Student: The surface this nanobody covers on uroporphyrin-III C-methyltransferase from Desulfovibrio is mostly loops, with a few strand and helix residues.

The target sequence is: MDIILRRVYAHDVEPAGIRVLVDRLWPRGISKSAALWDVWLKDIAPSDNLRKWFAHDEAKWPEFKERYFAELDAAPAAVAQLQTILRQNQTVILLYAAKDTEMNNAAALRGYIEEKAREN

The starting binder is: EVQLVESGGGLVQPGGSLRLSCAASGFDVDIYIMSWVRQAPGKGLEWIGRINPGDYINYNPSLKSLVTISRDNSKNTLYLQMNSLRAEDTATYYCARVWRRSDLGGDIWGQGTTVTVSS

Predicted structure:
């Protein structure tokens, strides 16, 4: 099972896999009729308060991940939905809107999932 | 195992109404794109519409006034309400989980339920 990160606005050829939007808000500029993802798992996204506090501030990235992981630990229903998707699909593409391709919620979420896999 | 099972088909008179159900297991319908498709005897597949995550619905324009798609997340079930049925609506009706934004593509299909509109 492979987890790929992809910006929802990316212009290059999309890899094969199930596309999962992991933002809480519908990405700006994308029509609701466009269906650019197969799954919208908005309840896995960081809380509005955490997102606004982070505000893409690079200096806050380590604390953002710590707080986001705590939110994920407290959201077992959303995590279970993601785990079901991961079990049922060989390749999962996590879609996000943020401009920073390294310090974003999808990257943190992949890290969380990979850490959980190693604990087992 | 993922599965879709349609039900609610049968014989109905012209002008009548029917509600079809599509029960899903193995995944949650509320986070996926789901669709209804039909196939009249001897014809190709005809797209009816789809429901996106966030409950935005796209309909085939030629059927928009006759059909309503909904889902009940507590029952993990997709519905197709059909009104003012005519003989030309006789078909096997399928629900599907949509793959890659294809109106007629799906990675999981039900077996279908048959609707016959006849006087």
């Amino acid at each position: 099972m492979d987890i790929i990160l992809r910006r929802v606005y990316a212009h290059d050829v999309e890899p094969a896999g199930i596309r999962v939007l992991v933002d809480r808000l519908w990405p700006r500029g994308i029509s609701k009729s466009a269906a650019l993802w197969d799954v919208w798992l908005k309840d896995i996204a960081p809380s509005d308060n955490l997102r606004k506090w982070f505000a893409h501030d690079e200096a806050k990235w380590p604390e953002f991940k710590e707080r986001y992981f705590a939110e994920l630990d407290a959201a077992p229903a959303a995590v279970a939905q993601l785990q079901t998707i991961l079990r049922q699909n060989q390749t999962v593409i996590l879609l996000y809107a943020a401009k920073d391709t390294e310090m974003n919620n999808a990257a943190a979420l992949r890290g969380y999932i990979e850490e959980k896999a190693r604990e087992n | 195992e993922v599965q879709l099972v349609e039900s609610g088909g049968g014989l109905v008179q012209p002008g009548g109404s029917l509600r079809l159900s599509c029960a899903a297991s193995g995944f949650d319908v509320d986070i996926y794109i789901m669709s209804w498709v039909r196939q009249a005897p001897g014809k190709g597949l005809e797209w009816i519409g789809r429901i996106n995550p966030g409950d935005y619905i796209n309909y085939n324009p030629s059927l928009k006034s006759l059909v309503t798609i909904s889902r009940d997340n507590s029952k993990n079930t997709l519905y197709l309400q059909m009104n003012s049925l005519r003989a030309e609506d006789t078909a096997t009706y399928y629900c599907a989980r949509v793959w890659r934004r294809s109106d007629l593509g799906g990675d999981i299909w039900g077996q279908g339920t048959t609707v016959t509109v006849s006087s």

How should I read the trials?

Tutor: Every structure and outcome is a computational prediction, and none comes from an assay. Each trial is compared with the baseline, the best design up to that point. Numbering runs sequentially along each chain and follows no antibody scheme. The binder's recognition loops are CDR1, CDR2 and CDR3.

Student: What happens with leucine in place of the binder's Asp28?

Tutor: Asp28, in CDR1, hydrogen-bonds to Gln81 on a target helix. The substitution is predicted to destabilize the complex, and no reliable pose emerges. Leucine's side chain cannot hydrogen-bond, so it may be a poor neighbor for that polar amide.

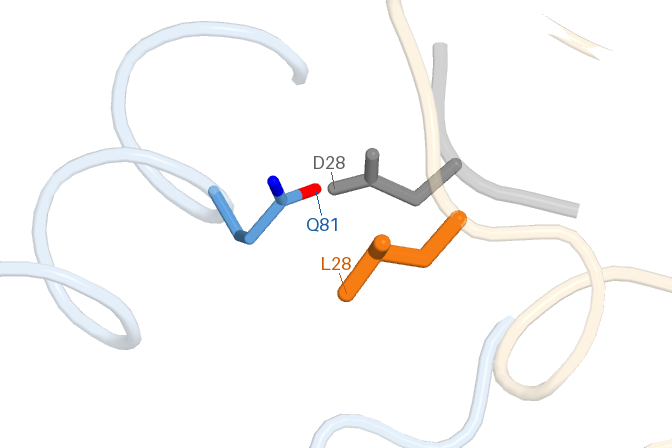
Leucine in place of Asp28 beside target Gln81, with the old side chain gray, the new one orange and the target blue. The close-ups each come from a single predicted structure, whose polar contacts are dashed; the text goes by what most predictions agree on, which may be fewer bonds.

Student: What about leucine in place of Ile31 together with isoleucine in place of Tyr32?

Tutor: Both are in CDR1. Ile31 rests against target Val39, Leu41 and Gln81 and shares a backbone hydrogen bond with target Trp40, while Tyr32 contacts target Ile18 and Val39. Predicted binding is reduced. There is no dependable pose to inspect. The shape of these largely hydrophobic contacts may matter, but neither substitution can be blamed individually.

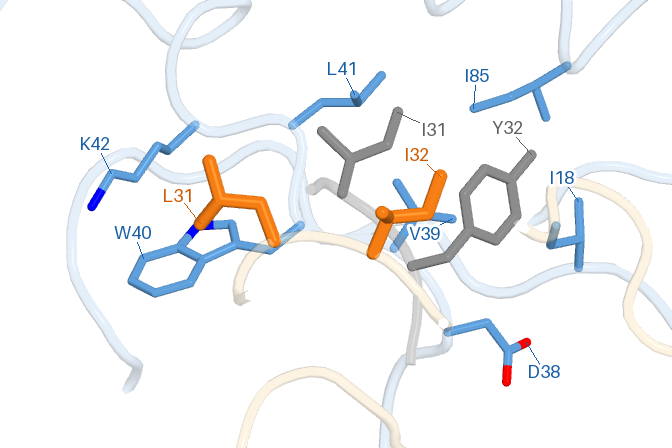
Leucine in place of Ile31 and isoleucine in place of Tyr32, near target Ile18, Val39, Trp40 and Leu41.

Student: And leucine in place of Ile31 with phenylalanine in place of Gly54?

Tutor: Ile31 lies along the target's Val39 to Leu41 stretch, and Gly54 in CDR2 only grazes target Trp40. The pair is computed to be unfavorable. The binder's placement is uncertain, and either the shifted branch or the added ring could be responsible.

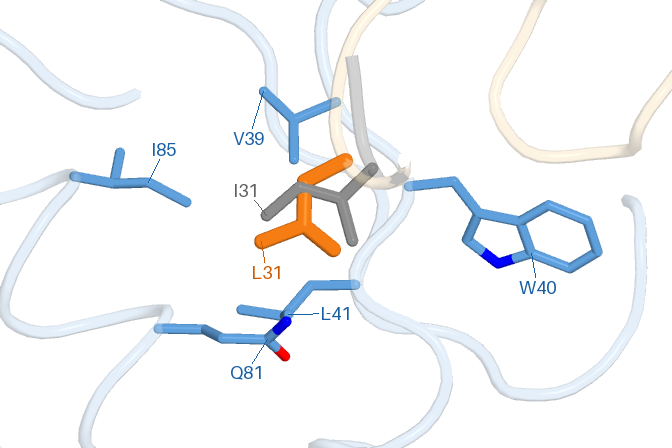
Leucine in place of Ile31, laid onto the earlier design's pose, near target Val39, Trp40, Leu41 and Gln81.

Student: How does phenylalanine in place of Ile31 fare, with lysine in place of Arg101?

Tutor: Ile31 has those same contacts, and Arg101 in CDR3 leans on target Ala35 and Leu36. Predicted binding is reduced, again without a trustworthy pose. All the variants altering Ile31 fall behind, which suggests keeping it, although each carries another substitution too.

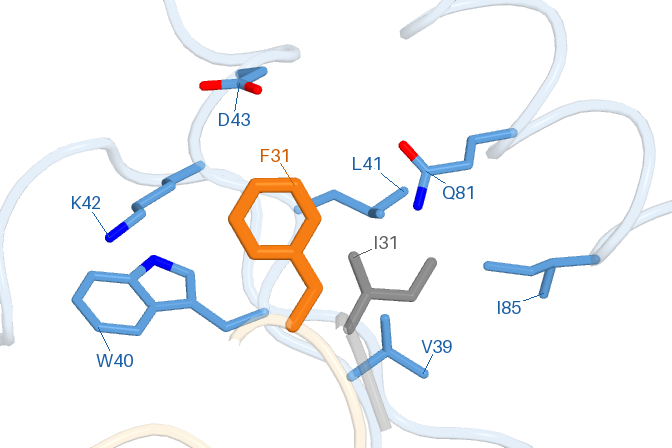
Phenylalanine in place of Ile31, near target Val39, Trp40, Leu41 and Gln81.

Student: What does tyrosine in place of Gly54 do on its own?

Tutor: The glycine sits just within reach of target Trp40. This substitution is predicted to destabilize the complex, and no clear pose results. There may be too little room for a ring, or CDR2 may rely on backbone angles that glycine adopts easily.

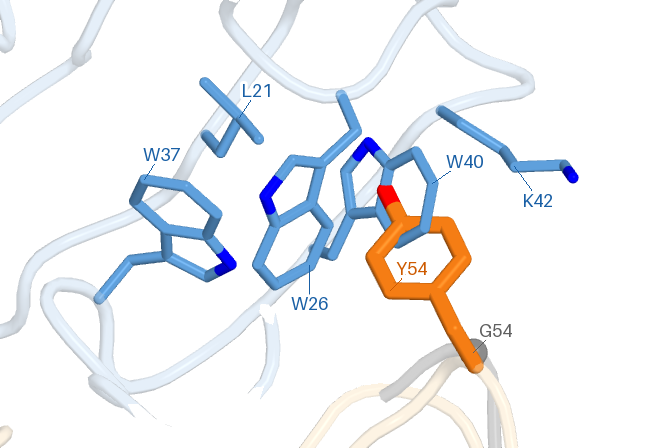
Tyrosine in place of Gly54, laid onto the earlier design's pose, near target Trp26, Trp37 and Trp40.

Student: And aspartate in place of Gly26?

Tutor: The backbone of Gly26, in CDR1, hydrogen-bonds to target Gln88. Predicted binding is essentially unchanged, so the starting design remains the baseline. The aspartate merely brushes target Thr84 and Gln88, suggesting that the original bond contributes little.

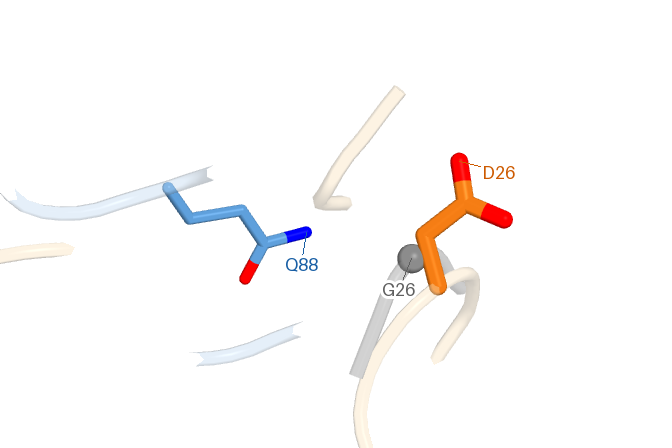
Aspartate in place of Gly26, beside target Gln88.

Student: What about valine in place of Phe27 and histidine in place of Arg50?

Tutor: Phe27 in CDR1 hardly reaches target Gln88, while Arg50 in CDR2 hydrogen-bonds to the backbone of target Ser33. The combination is computed to be unfavorable and gives no reliable pose. Histidine may be too short for that bond, or losing the phenylalanine may reshape CDR1. This trial cannot separate the two.

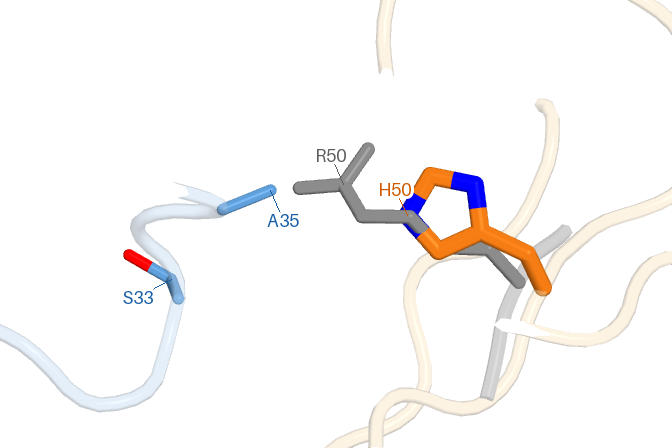
Histidine in place of Arg50, near target Ser33 and Ala35.

Student: Suppose the binder has tyrosine in place of Ile33?

Tutor: Ile33, in CDR1, sits against target Ala35. Predicted binding is reduced. With the pose unresolved, crowding by the larger ring is only a plausible guess.

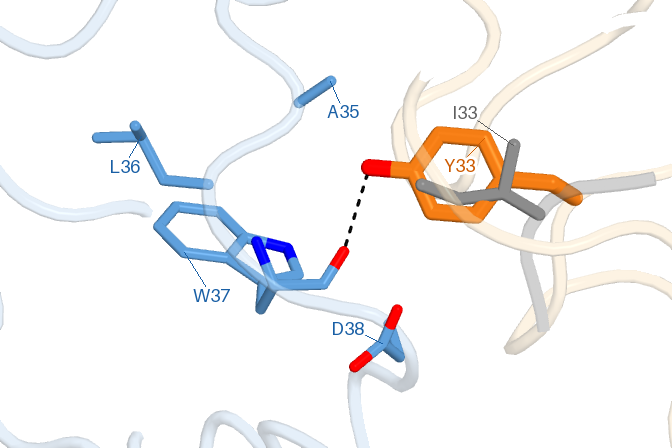
Tyrosine in place of Ile33, near target Ala35, Leu36, Trp37 and Asp38.

Student: What comes of glutamine in place of Pro53 and threonine in place of Asn58?

Tutor: In CDR2, Pro53 touches target Trp40 and Asn58 touches target Ser33. The pair is predicted to stabilize the complex, and both enter the baseline. Gln53 keeps the Trp40 contact and adds a hydrogen bond to the backbone of target Asp38, while Thr58 makes no lasting contact. Binder Gly26 loses its bond to target Gln88, and binder Ile31 loses contact with target Leu41 and Gln81. The new bond, which proline's side chain cannot form, may outweigh those losses, but neither substitution is tested alone.

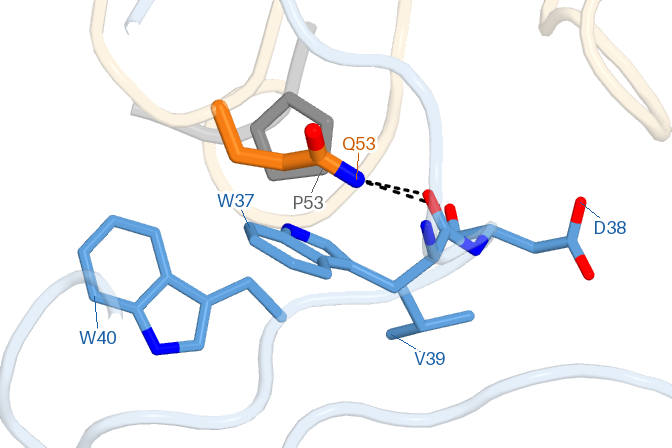
Glutamine in place of Pro53, near target Trp37, Asp38, Val39 and Trp40.

Student: How about phenylalanine in place of Arg100?

Tutor: Here Arg100, in CDR3, hydrogen-bonds to the backbone of target Gly17 and lies near target Arg19, another positive charge. Predicted binding is about the same, so the baseline keeps arginine. The ring lies against target Gly17 and Ile18, and that packing, with less repulsion, may offset the lost bond.

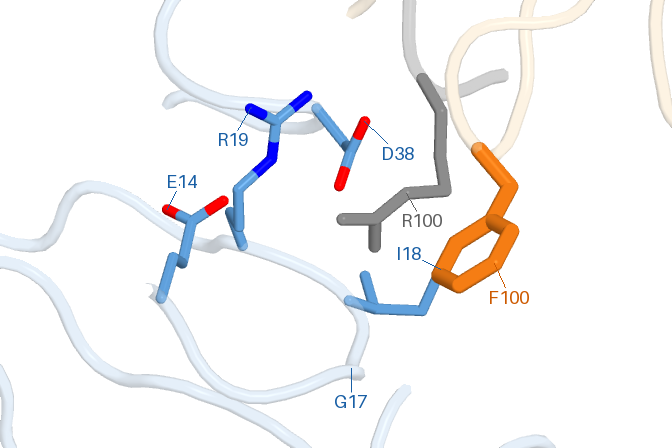
Phenylalanine in place of Arg100, near target Gly17, Ile18 and Arg19.

Student: And leucine in place of Trp99?

Tutor: Trp99, in CDR3, rests on Ile18 in a target strand. Predicted binding is greatly improved, and Leu99 is carried forward. The leucine packs against target Asp38. A smaller hydrophobic side chain may let the loop seat better, though the contacts alone do not explain so large a gain.

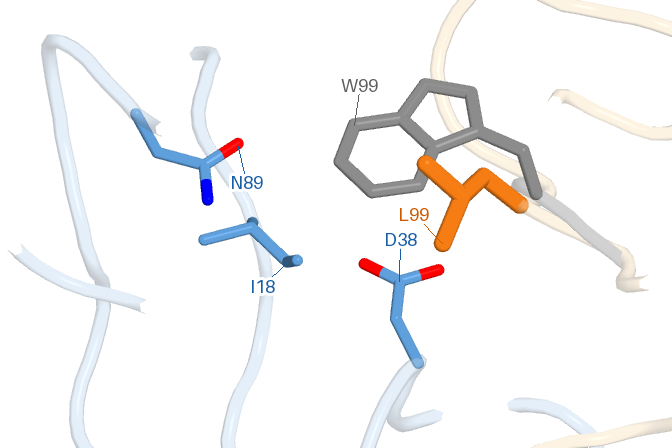
Leucine in place of Trp99, near target Ile18, Asp38 and Asn89.

Student: What does asparagine in place of Asp28 do?

Tutor: Asp28 still hydrogen-bonds to target Gln81. The substitution is computed to be roughly neutral, and aspartate stays. Asparagine only skims Gln81, so neither the charge nor the bond seems essential in this baseline. The earlier leucine result may reflect lost polarity more than one lost bond.

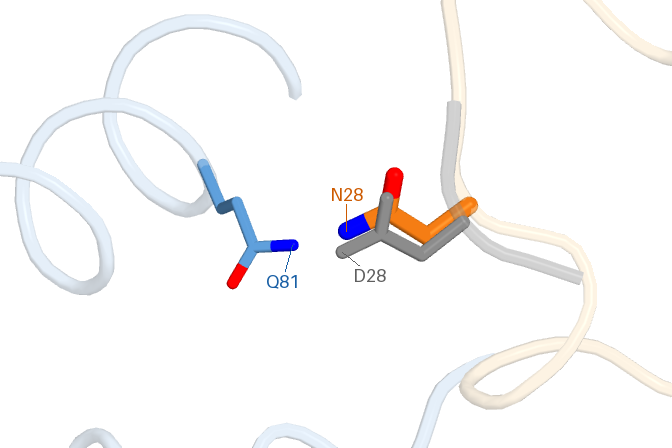
Asparagine in place of Asp28, beside target Gln81.

Student: What about proline in place of Arg100?

Tutor: In the current baseline, Arg100 forms a salt bridge with target Glu14, lies against the like-charged target Arg19, and bonds through its backbone to target Asp38. The substitution is computed to be favorable and joins the baseline. Proline gives up those interactions and nestles against target Ala35 and Asp38. Binder Arg101 now bonds to the backbone of target Gly17 and lies against Arg19, while binder Gln53 loses a bond to the backbone of target Trp37. Proline's ring may hold CDR3 in a suitable shape. Relief of repulsion is less convincing, since an arginine still sits beside Arg19.

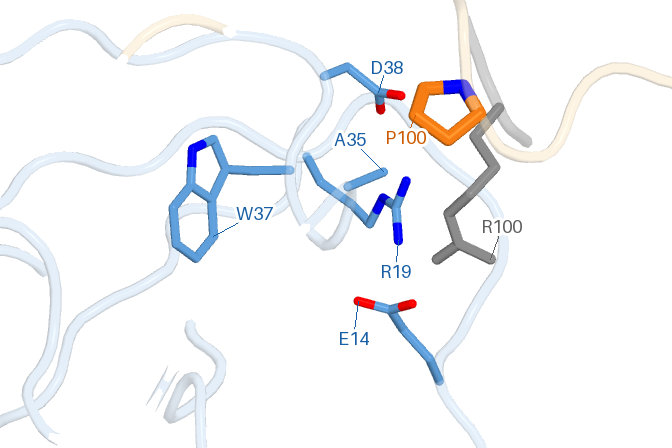
Proline in place of Arg100, near target Glu14, Arg19, Ala35 and Asp38.

Student: How does tyrosine in place of Leu99 fare?

Tutor: Leu99 now touches target Ile18 and Asp38. Tyrosine is predicted to destabilize the complex severely. It keeps both contacts, reaches target Val39 and hydrogen-bonds to target Asn89, and binder Arg101 gains contact with Asp38. However, binder Ile33 and Pro100 come away from target Ala35, and binder Asn52 loses its bond to the backbone of target Ala34. Given that leucine also outperforms tryptophan, a bulky ring here probably disturbs the fit elsewhere.

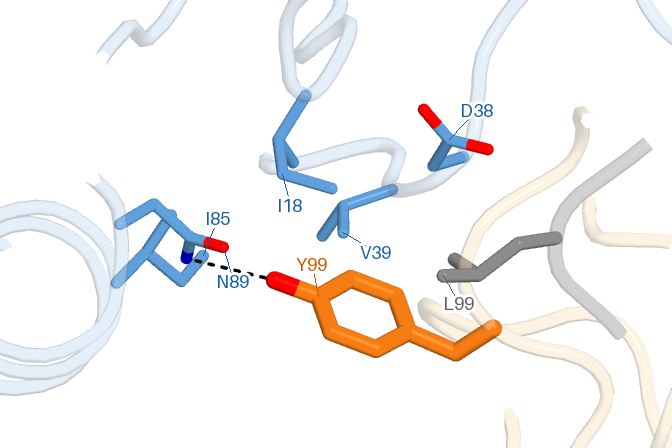
Tyrosine in place of Leu99, near target Ile18, Asp38, Val39 and Asn89.

Student: And leucine in place of Ile33?

Tutor: Ile33 still rests on target Ala35. Predicted binding is sharply reduced. The leucine leaves Ala35 and scarcely reaches target Asp38. Binder Asn52, Leu99 and Pro100 lose their respective contacts with target Ala34, Asp38 and Ala35. A new salt bridge from binder Asp30 to target Lys42 and a hydrogen bond from binder Ser102 to target Asn89 do not compensate. The two side chains are isomers, so isoleucine's branch near the backbone likely supplies a fit that leucine and tyrosine both lack.

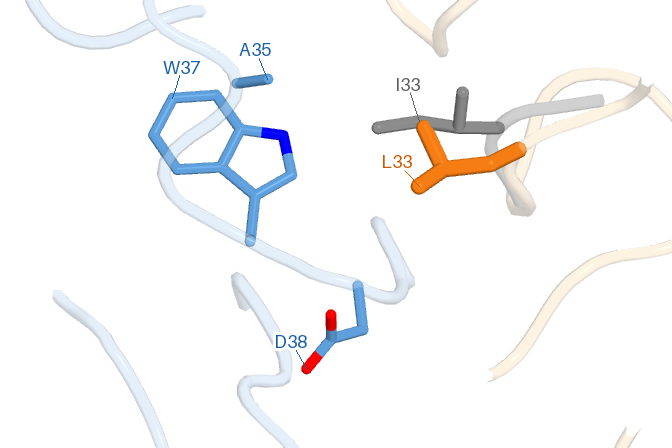
Leucine in place of Ile33, near target Ala35, Trp37 and Asp38.

Student: What happens with methionine in place of Pro100?

Tutor: Pro100 contacts target Ala35 and Asp38. The substitution is computed to be unfavorable. Methionine keeps Ala35 and exchanges the packing on Asp38 for a hydrogen bond from its own backbone, while binder Gln53 regains its bond to the backbone of target Trp37. Proline's rigidity and compact fit appear to be worth more than those bonds.

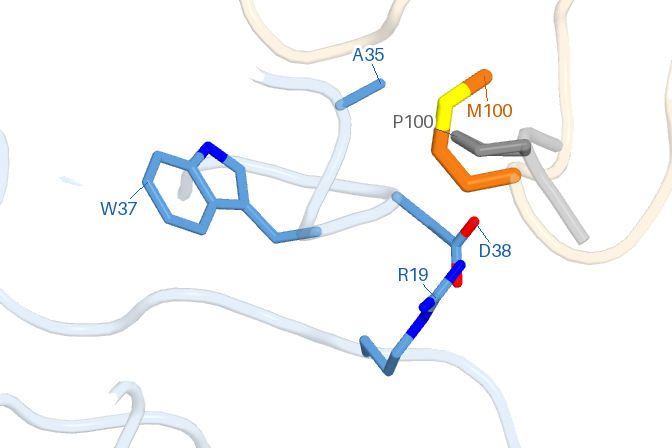
Methionine in place of Pro100, near target Ala35, Trp37 and Asp38.

Student: And aspartate in place of Pro100 with leucine in place of Arg101?

Tutor: Pro100 lies on target Ala35 and Asp38. Arg101 forms a salt bridge with target Glu14, bonds to the backbone of target Pro15 and Gly17, and rests against target Arg19. The pair is predicted to destabilize the complex greatly. The aspartate makes only glancing contact with Asp38, and the leucine sits on Ala35. Binder Ile33, Asn52 and Leu99 lose their respective contacts with target Ala35, Ala34 and Asp38. Placing an acid near Asp38 and removing arginine's polar bonds could both hurt, in unknown proportions.

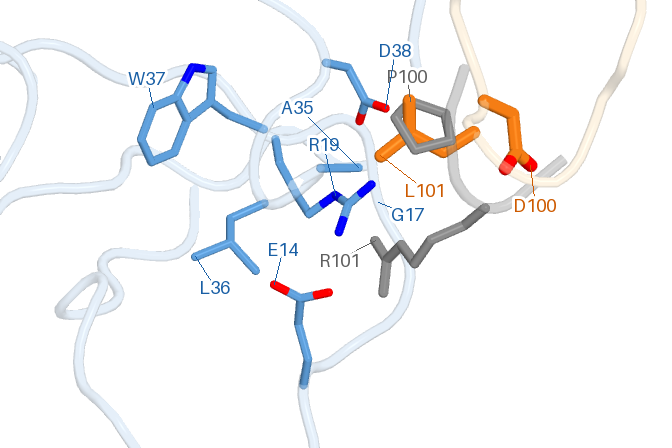
Aspartate in place of Pro100 and leucine in place of Arg101, near target Glu14, Arg19, Ala35 and Asp38.

Student: Which design stands highest overall?

Tutor: It is the baseline carrying Gln53, Thr58, Leu99 and Pro100. Its predicted binding is greatly improved over the start, and its interface is modelled with confidence.

Its sequence is: EVQLVESGGGLVQPGGSLRLSCAASGFDVDIYIMSWVRQAPGKGLEWIGRINQGDYITYNPSLKSLVTISRDNSKNTLYLQMNSLRAEDTATYYCARVLPRSDLGGDIWGQGTTVTVSS

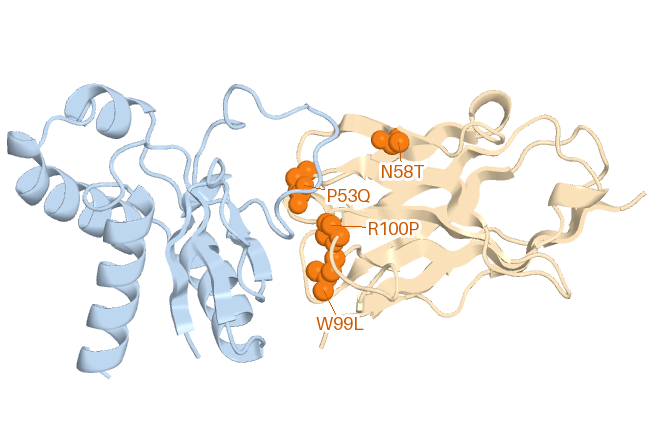
The whole final complex, with the target pale blue, the binder pale orange and the side chains that differ from the start as orange spheres.

Student: So what does this target want from a binder?

Tutor: The predictions favor a close fit along the target's Lys32 to Trp40 stretch. In CDR3, they favor a medium-sized aliphatic Leu99 against target Ile18 and Asp38, followed by a rigid Pro100 against target Ala35 and Asp38. In CDR1, they favor the beta-branched Ile33 on target Ala35. Single substitutions support all three choices.

The evidence is less direct for a long, positive Arg101 reaching target Glu14, a hydrogen-bonding Gln53 at the backbone of target Asp38, hydrophobic Ile31 and Tyr32 on target Val39, and Arg50 at the backbone of target Ser33, because these change only in pairs. Binder Asn52 and Tyr56 also hold the target's Lys32 to Ala34 segment but are never varied. Binder position 26 tolerates aspartate, and position 28 accepts either aspartate or asparagine.

The predictions argue against aromatic bulk at binder positions 33, 54 and 99, leucine at 28 or 33, and new contacts gained at the expense of those around target Ala34 and Ala35.